# Side-chain replacements in a minibinder against a Mucilaginibacter protein

The target, a BT-3987-like N-terminal domain-containing protein from Mucilaginibacter: MKRNKFLNHILLACSVLVMFSACRKVPAGDLSNENPTAGTSYIGIPTGMENSNFFDPFTDIKTVNVFTVKKDAANNTDLKKPEKIVLTALPDAITKYNEKNGKSVELLPQSFYTLGTGADITQASSGNLTFAFASGDFSKDFIIKLNGSKLDLSKTYALAYKITSTDGLAIHAASKDTMYAFFSVKNKWDGVYQVTSGTMVDKTNAAFTHPNNWLAVYGISDNGSPTNGPMEYELRTISATQCVLYDNYIFGTVATPITTGTASDNISYYGSFGLILTFDPATNKVVSVTNYYGQPAGNTRYAQLDPSGANVYDPSSKTVTIKYNMCQPSVIADPPFVRTTWDEVWTYKGARE

The starting 83-residue minibinder: MKEKSEKLQELFNKAAESGKEEDLEAFRAELKEIFGVDVTEEQLEKAAKKMYVEDDDPHVLRKLLFNLVKLGVITLSAYKAAI

Predicted structure:
């Protein structure tokens, strides 16, 4: 009877679960390599083929310049010709985008916005757009008035279009494919943060404990992370007052990194533990933390805010100072079941993409 | 995991549950489809031996793939694109 060593190791290690995927961005298009100097006039989307719009939470109407359509006429005669440019709406492309990129982006319903354009840009009930370029017109912006009261803040919405009719203009090669426009809400704590100081203590495993040198785990980057920079987290908006703590450094999921031994390249994370943070917008206090992975059968881990921490976002320094626990009753027999304590400062480094 | 890697996750789970070599071969074929490299059983065993996994860990495949990065079998960028 053949024995597979890999299958034996994995059989001992596995609980079968389906995981949620992280968001990724797709590069914008490039129009720079086609010029109208050879007698050919072009139409294109110079704003790129992925246009991302991020908003602070809002409930009113916001005017959004979503993308631009530009006519590059080869000569003055061609500039004076009127054209109707049709962009076909492609809601099925959003489904394919999700499949390819591990995302759950939703179509932005037409009922969530009105047009902020003049009569020269019209939209059919299918979502298709018609851009009427009059004589001398060379650039038109698709502008919408987006109703924030209809948005689910935990969702990213999208529109997708393709240029399908041009009245004889050539289409720039970079603009021939599907163009995507994305719409996401980011609360005031959303962003990229580095862990700039802190400690971690695991009561059950000394190799996981970093009481005076948590930065040694971050400062020794075996995977080519830039500089002595600490590991990067993202605080990702899931509601007006909540973020998840996303490990942007290596693992690309909601996680808190650990080491599993003495070598600097033994980086891992607790698999059934990760944070949802709830903030008070008036005081910027972290008022609670919960375990993103919940409490399914076989997971006794839960998150607990440690009241001895400052547990606050400071808008002047753009830092989060937080102390929190992983409690695990299956491992720590006595209340309050604290296994691991983090005591950290996270410093804002910029907007997430 | 990205949607493109959902089949990889299903094949991993099946191989882990069944212990059958044909299911491992299907998993290895999907690894080749996603990463463009032939990941051997010896490389998979080496990656699996050092994984930290406790309780109902939802990330066993993700941790396996990261250990393949550390072994130089797949690139960090390919890993990040798949997860």
């Amino acid at each position: 009877m053949k024995r597979n060593k890999f299958l034996n190791h994995i059989l001992l290690a596995c609980s079968v679960l389906v995981m949620f995927s992280a968001c990724r961005k797709v590069p914008a298009g490039d129009l720079s390599n086609e010029n109208p100097t050879a007698g050919t006039s072009y139409i294109g989307i110079p704003t790129g083929m992925e246009n991302s719009n991020f908003f602070d939470p809002f409930t009113d109407i916001k005017t959004v310049n979503v993308f631009t359509v530009k006519k590059d006429a080869a000569n003055n005669t061609d500039l004076k010709k009127p054209e109707k440019i049709v962009l076909t709406a492609l809601p099925d492309a959003i489904t394919k985008y999700n499949e390819k990129n591990g995302k759950s982006v939703e179509l932005l319903p037409q009922s969530f916005y009105t047009l902020g354009t003049g009569a020269d840009i019209t939209q059919a009930s299918s979502g298709n757009l018609t851009f009427a370029f009059a004589s001398g017109d060379f650039s038109k912006d698709f502008i919408i008035k987006l109703n924030g009261s209809k948005l689910d803040l935990s969702k990213t919405y999208a529109l997708a279009y393709k240029i399908t009719s041009t009245d004889g203009l050539a289409i720039h090669a970079a603009s021939k494919d599907t163009m995507y426009a994305f719409f996401s809400v980011k609360n005031k704590w959303d962003g990229v943060y580095q862990v700039t100081s802190g400690t971690m203590v695991d009561k059950t495993n000394a190799a996981f404990t970093h009481p005076n040198n948590w930065l040694a785990v971050y400062g020794i980057s075996d995977n080519g992370s830039p500089t002595n920079g600490p590991m990067e987290y993202e605080l990702r908006t899931i509601s007006a007052t909540q973020c998840v703590l996303y490990d942007n450094y290596i693992f690309g999921t909601v996680a808190t990194p650990i080491t599993t031994g003495t070598a600097s390249d033994n980086i891992s994370y607790y698999g059934s533990f990760g944070l949802i943070l709830t903030f008070d917008p008036a005081t910027n206090k972290v008022v609670s933390v919960t375990n993103y992975y919940g409490q399914p059968a076989g997971n006794t881990r839960y998150a607990q805010l440690d009241p001895s921490g400052a547990n606050v976002y400071d808008p002047s320094s753009k830092t989060v100072t937080i102390k929190y626990n992983m409690c695990q009753p299956s491992v720590i027999a006595d209340p309050p079941f604290v296994r691991t304590t983090w005591d950290e400062v996270w410093t804002y480094k910029g907007a997430r993409e | 995991m990205k949607e493109k890697s959902e089949k990889l996750q299903e094949l991993f789970n099946k191989a882990a549950e069944s212990g059958k070599e044909e299911d491992l071969e299907a998993f290895r074929a999907e690894l080749k489809e996603i990463f463009g490299v032939d990941v051997t059983e010896e490389q998979l065993e080496k990656a699996a031996k050092k994984m930290y996994v406790e309780d109902d860990d939802p990330h066993v495949l993700r941790k396996l793939l990261f250990n393949l990065v550390k072994l130089g079998v797949i690139t960090l960028s390919a890993y990040k694109a798949a997860i």

The site combined the target's N-terminal helix, including Phe6, Ile10 and Cys14, with strands and loops bearing Phe251, Tyr270 and Arg301. All structures and binding effects here were computed and still await experimental testing. Each design was compared with its parent, the best sequence up to that point.

## 1. Glu17 and Tyr52

Replacing binder glutamate 17 with lysine and tyrosine 52 with aspartate scored far below the parent. Glu17 had only grazed the target's Leu11, whereas Tyr52 had packed against target Phe208, Ile258, Thr260 and Tyr270. The variant had no reliable pose. Losing the ring is the likelier cause, though it was not tested alone.

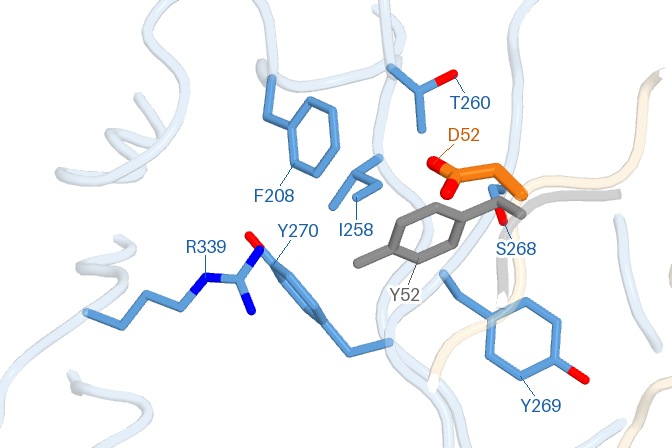
Tyrosine 52 to aspartate near target Phe208, Ile258 and Tyr270, with the old side chain gray, the new one orange and target residues blue. Each close-up shows one of several predicted models, with close polar atoms joined by dashes; the text counts only contacts that most of the models share.

## 2. Asp55 and Asp56

Aspartate 55 to glutamate, with aspartate 56 to asparagine, ranked better and became the parent. Asp55 had hydrogen-bonded to target Gln328, and the longer glutamate also reached Thr300 and Ser330. Asn56 only brushed target Gly298, where Asp56 had packed. The extra reach may explain the gain, but either replacement could have contributed.

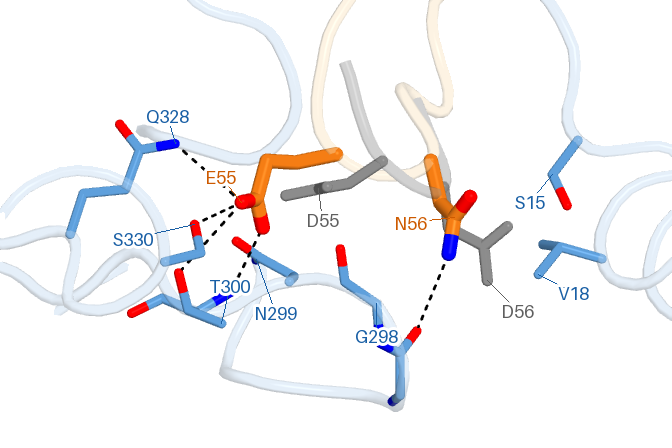
Aspartate 55 to glutamate and aspartate 56 to asparagine near target Gly298, Thr300, Gln328 and Ser330, with the old binder laid onto the new pose.

## 3. Glu6

Changing binder glutamate 6 to arginine was predicted to be very harmful and was dropped. The glutamate had rested against target Pro27, while arginine found no lasting partner. So small a contact hardly explains so large a setback.

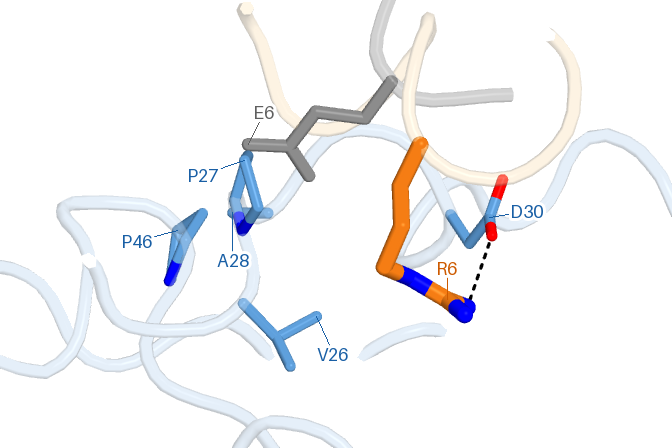
Glutamate 6 to arginine near target Val26, Pro27 and Asp30.

## 4. Val60

Valine 60 to proline ranked far worse, so valine stayed. Packing moved from the target's Cys14 to Leu17, and the binder's neighboring His59 came away from target Tyr269 and Tyr293. Proline restricts the backbone and may have reshaped the start of the binder's fourth helix.

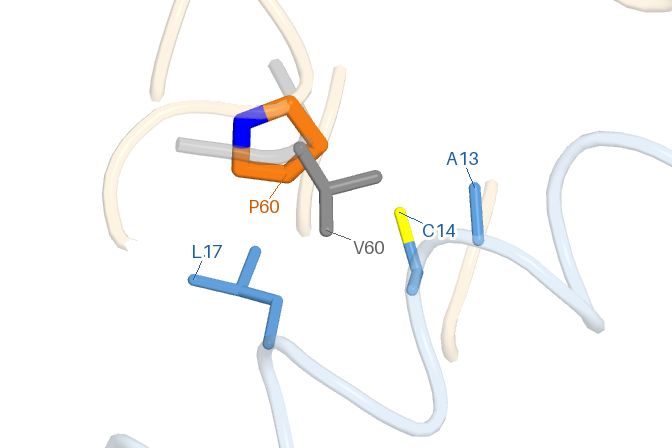
Valine 60 to proline beside target Ala13, Cys14 and Leu17.

## 5. His59 and Ile83

Histidine 59 to phenylalanine, together with isoleucine 83 to valine, scored above the parent, and both were kept. The pose shifted. Phe59 gave up histidine's hydrogen bond to target Tyr293 and its packing on Tyr269, but added Phe251 and Gly271. Ile83 had lain against target Gly252, while valine just skimmed Phe251. A nonpolar ring plausibly suited this aromatic patch, although its effect was not isolated.

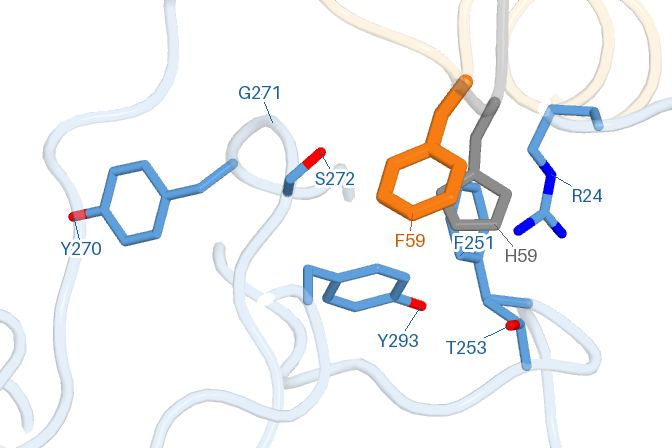
Histidine 59 to phenylalanine among target Phe251, Thr253, Gly271 and Tyr293.

## 6. Glu21

Replacing glutamate 21 with proline was expected to reduce affinity sharply and was discarded. Glu21, in the binder's second helix, had packed against target Arg3, whereas proline made only glancing contact with Leu7. Lost packing, lost charge or a stiffer backbone could each have mattered.

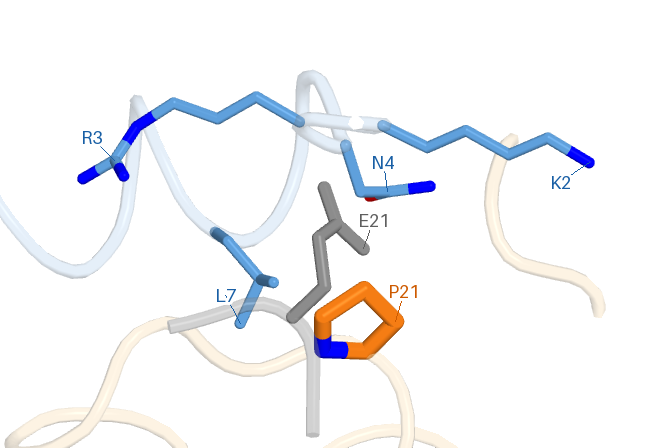
Glutamate 21 to proline near target Arg3, Asn4 and Leu7.

## 7. Val53 and Arg62

The design with valine 53 to tyrosine and arginine 62 to glutamine fell far below the parent, which was retained. Val53 had sat against target Ala13. Arg62 had hydrogen-bonded to the backbone of target Phe251 and Gly252 and packed on Thr253. No dependable pose emerged, so crowding by tyrosine could not be distinguished from the loss of arginine's reach.

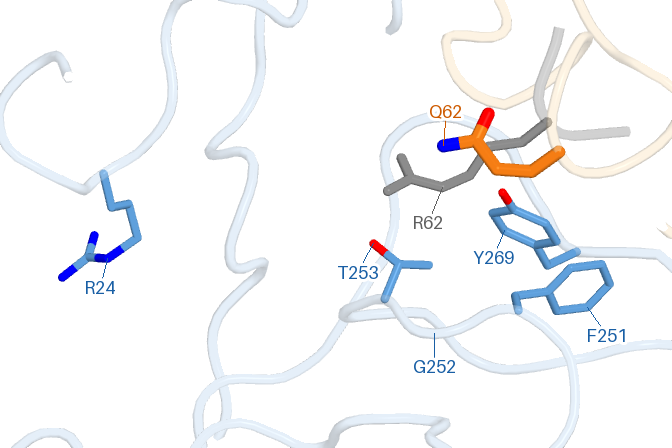
Arginine 62 to glutamine beside target Phe251, Gly252 and Thr253.

## 8. Tyr79

Tyrosine 79 to phenylalanine, in the binder's last helix, was predicted to be helpful and was carried forward. The tyrosine had hydrogen-bonded to the backbone of target Ile250. With the hydroxyl gone, the ring packed against Ile250 and Phe251 instead. This single replacement suggests that nonpolar contact was worth more here than the hydrogen bond.

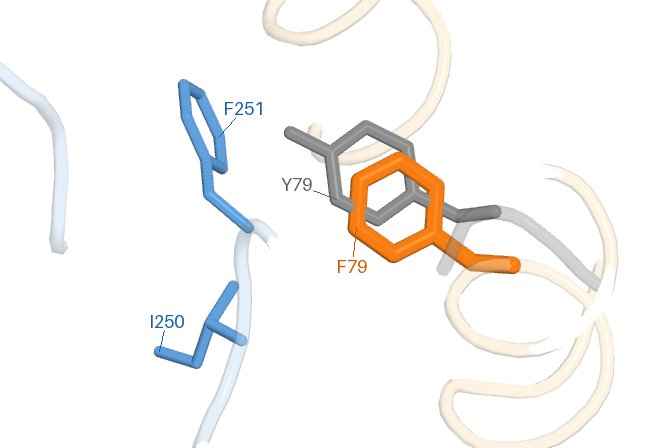
Tyrosine 79 to phenylalanine beside target Ile250 and Phe251.

## 9. Asp57

Aspartate 57 to leucine ranked far worse and was rejected. Asp57 had lain against target Gly271, and the variant could not be placed with confidence. Aspartate often stabilizes turns, so leucine may have unsettled the binder's central loop.

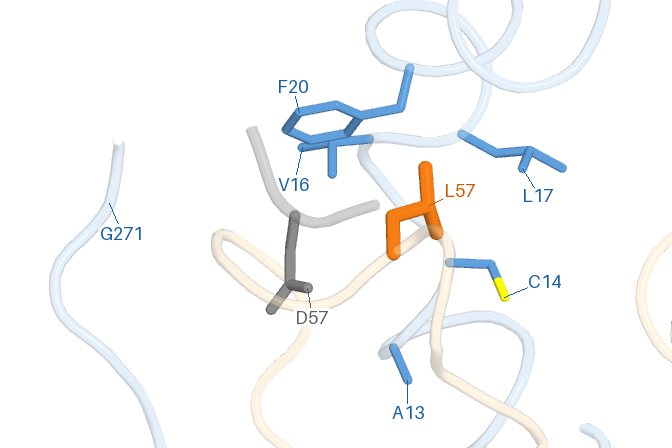
Aspartate 57 to leucine near target Cys14, Leu17, Phe20 and Gly271.

## 10. Ser77

With serine 77 changed to asparagine, the design scored far below the parent, and serine remained. Both residues hydrogen-bonded to target Asp222, and asparagine added packing there. However, binder Lys80 lost its hold on target Asn248 and Tyr249. The larger side chain may have nudged the last helix, though the local contacts do not explain the drop.

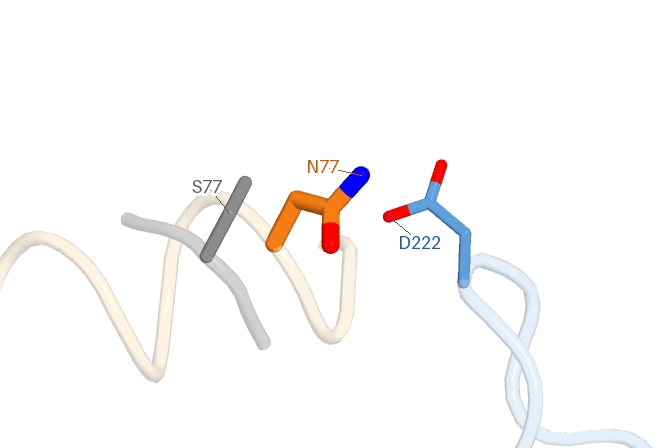
Serine 77 to asparagine beside target Asp222.

## 11. Lys20 and Lys49

Lysine 20 to tryptophan, paired with lysine 49 to threonine, ranked worse and was not kept. Lys20 had scarcely reached target Leu7, while tryptophan covered Phe6, Leu7 and Ile10. Thr49 still met target His9. Meanwhile, binder Glu21 lost its hydrogen bond to target Asn4, and binder Phe27 left target Phe6. The bulky ring may have displaced existing contacts, but the threonine could also be responsible.

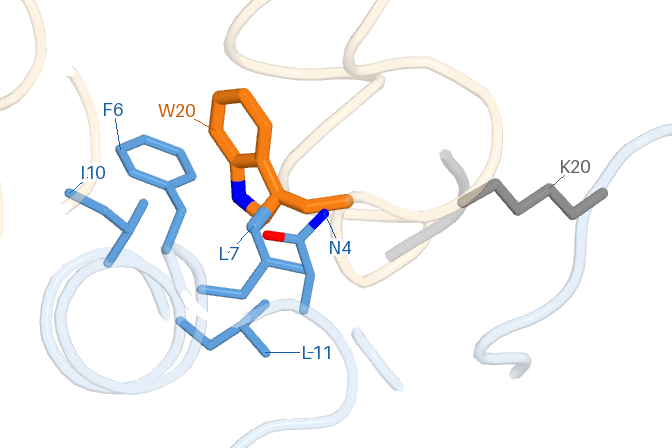
Lysine 20 to tryptophan near target Phe6, Leu7 and Ile10, with the old binder laid onto the new pose.

## 12. Lys70

Changing lysine 70 to tyrosine was predicted to be strongly harmful, leaving the parent in place. Lysine had hydrogen-bonded to the backbone of target Ile267, whereas tyrosine bonded to and packed on Asp265. Binder Asn56 also lost hydrogen bonds to target Ser272. A slender, flexible amine probably fitted this spot better than a rigid ring.

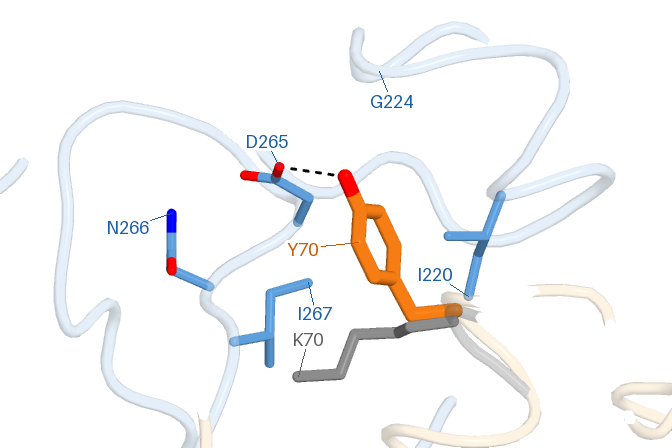
Lysine 70 to tyrosine near target Asp265, Asn266 and Ile267.

## 13. Glu17 and Phe66

Glutamate 17 to isoleucine, with phenylalanine 66 to valine, scored below the parent and was set aside. Neither residue at binder position 17 touched the target consistently. Phe66 had spanned target Ile220, Ile250, Phe251 and Ile267, but valine reached only Phe251. An underfilled hydrophobic patch is the more plausible cause.

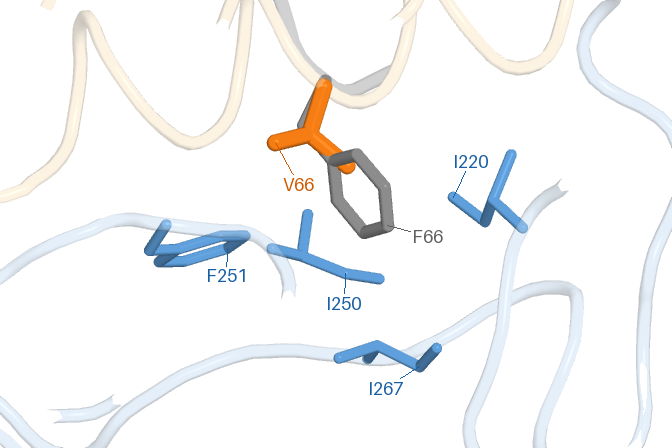
Phenylalanine 66 to valine among target Ile220, Ile250, Phe251 and Ile267.

## 14. Glu41 and Lys49

Replacing glutamate 41 with lysine and lysine 49 with leucine was expected to reduce affinity, so neither was adopted. Lys41 lost the glutamate's hydrogen bond to target Asn4, while Leu49 preserved packing on target His9. The lost bond may have mattered, but both designs that removed Lys49 ranked worse, so its role remained open.

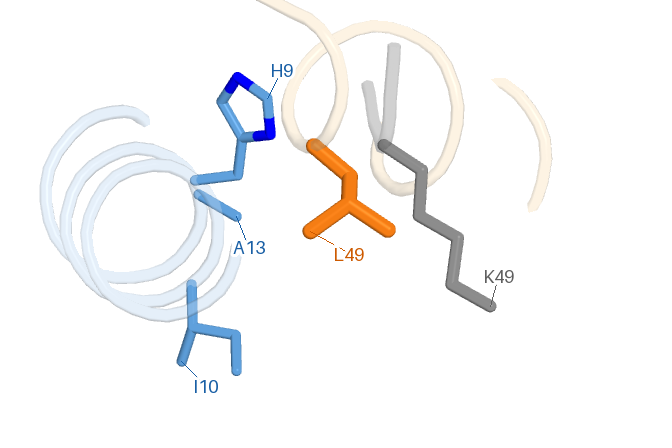
Lysine 49 to leucine near target His9, Ile10 and Ala13.

## 15. Asn56 and Arg62

Asparagine 56 back to aspartate, combined with arginine 62 to isoleucine, ranked far worse and was dropped. Asp56 kept the same contacts with target Ser272, Gly298 and Asn299. Ile62 still packed on target Phe251 but lost the hydrogen bond to its backbone and the contact with Thr253. As in design 7, suspicion falls on removing arginine, though neither design isolated it.

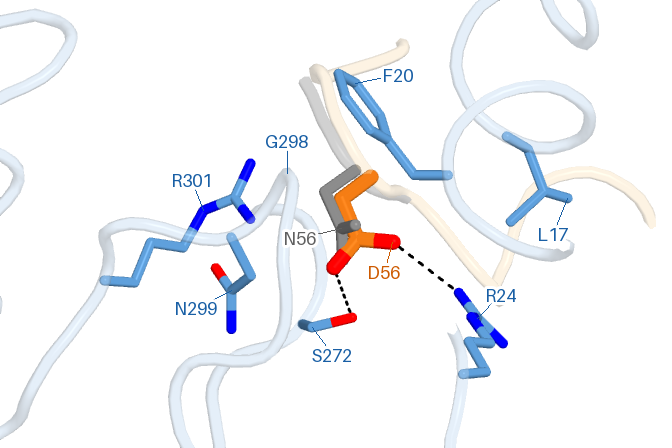
Asparagine 56 to aspartate near target Ser272, Gly298 and Asn299.

## What the predictions favor

Design 8 was the best overall, ranking far better than the start with a confidently predicted interface. It carried Glu55, Asn56, Phe59, Phe79 and Val83.

Its sequence: MKEKSEKLQELFNKAAESGKEEDLEAFRAELKEIFGVDVTEEQLEKAAKKMYVEENDPFVLRKLLFNLVKLGVITLSAFKAAV

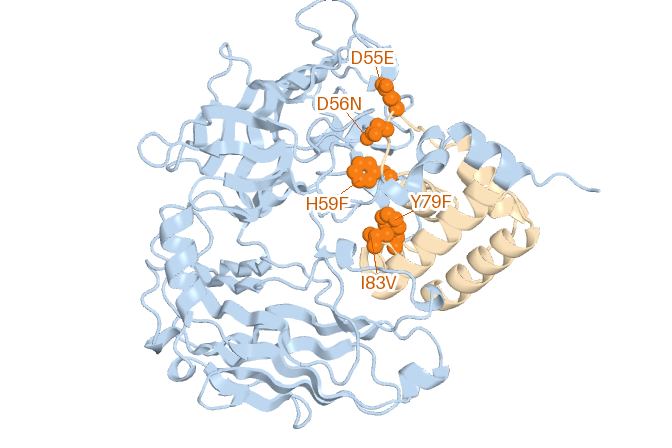
The final complex, with the target pale blue, the binder pale orange and side chains that differ from the start as orange spheres.

The predictions favored nonpolar rings around the target's Phe251, supplied by binder Phe59, Phe66 and Phe79, with the clearest evidence at position 79. Binder Tyr52 covered target Phe208 and Ile258, while binder Leu24, Phe27, Leu44 and Leu64 gathered around target Phe6.

The favored polar side chains were long where they needed reach. Binder Arg62 and Lys70 hydrogen-bonded to target backbone, Glu55 reached target Ser330, and the untested Glu54 paired with target Arg301 and Arg339. Shorter ones fitted elsewhere: binder Asn56 at target Ser272, Asp57 at Gly271 and Ser77 at Asp222.

The modelled results argued against proline at binder positions 21 and 60, arginine at 6, leucine at 57, tyrosine at 70 and asparagine at 77. Less certainly, since these came from paired replacements, they discouraged shrinking Tyr52 or Phe66 and removing Arg62.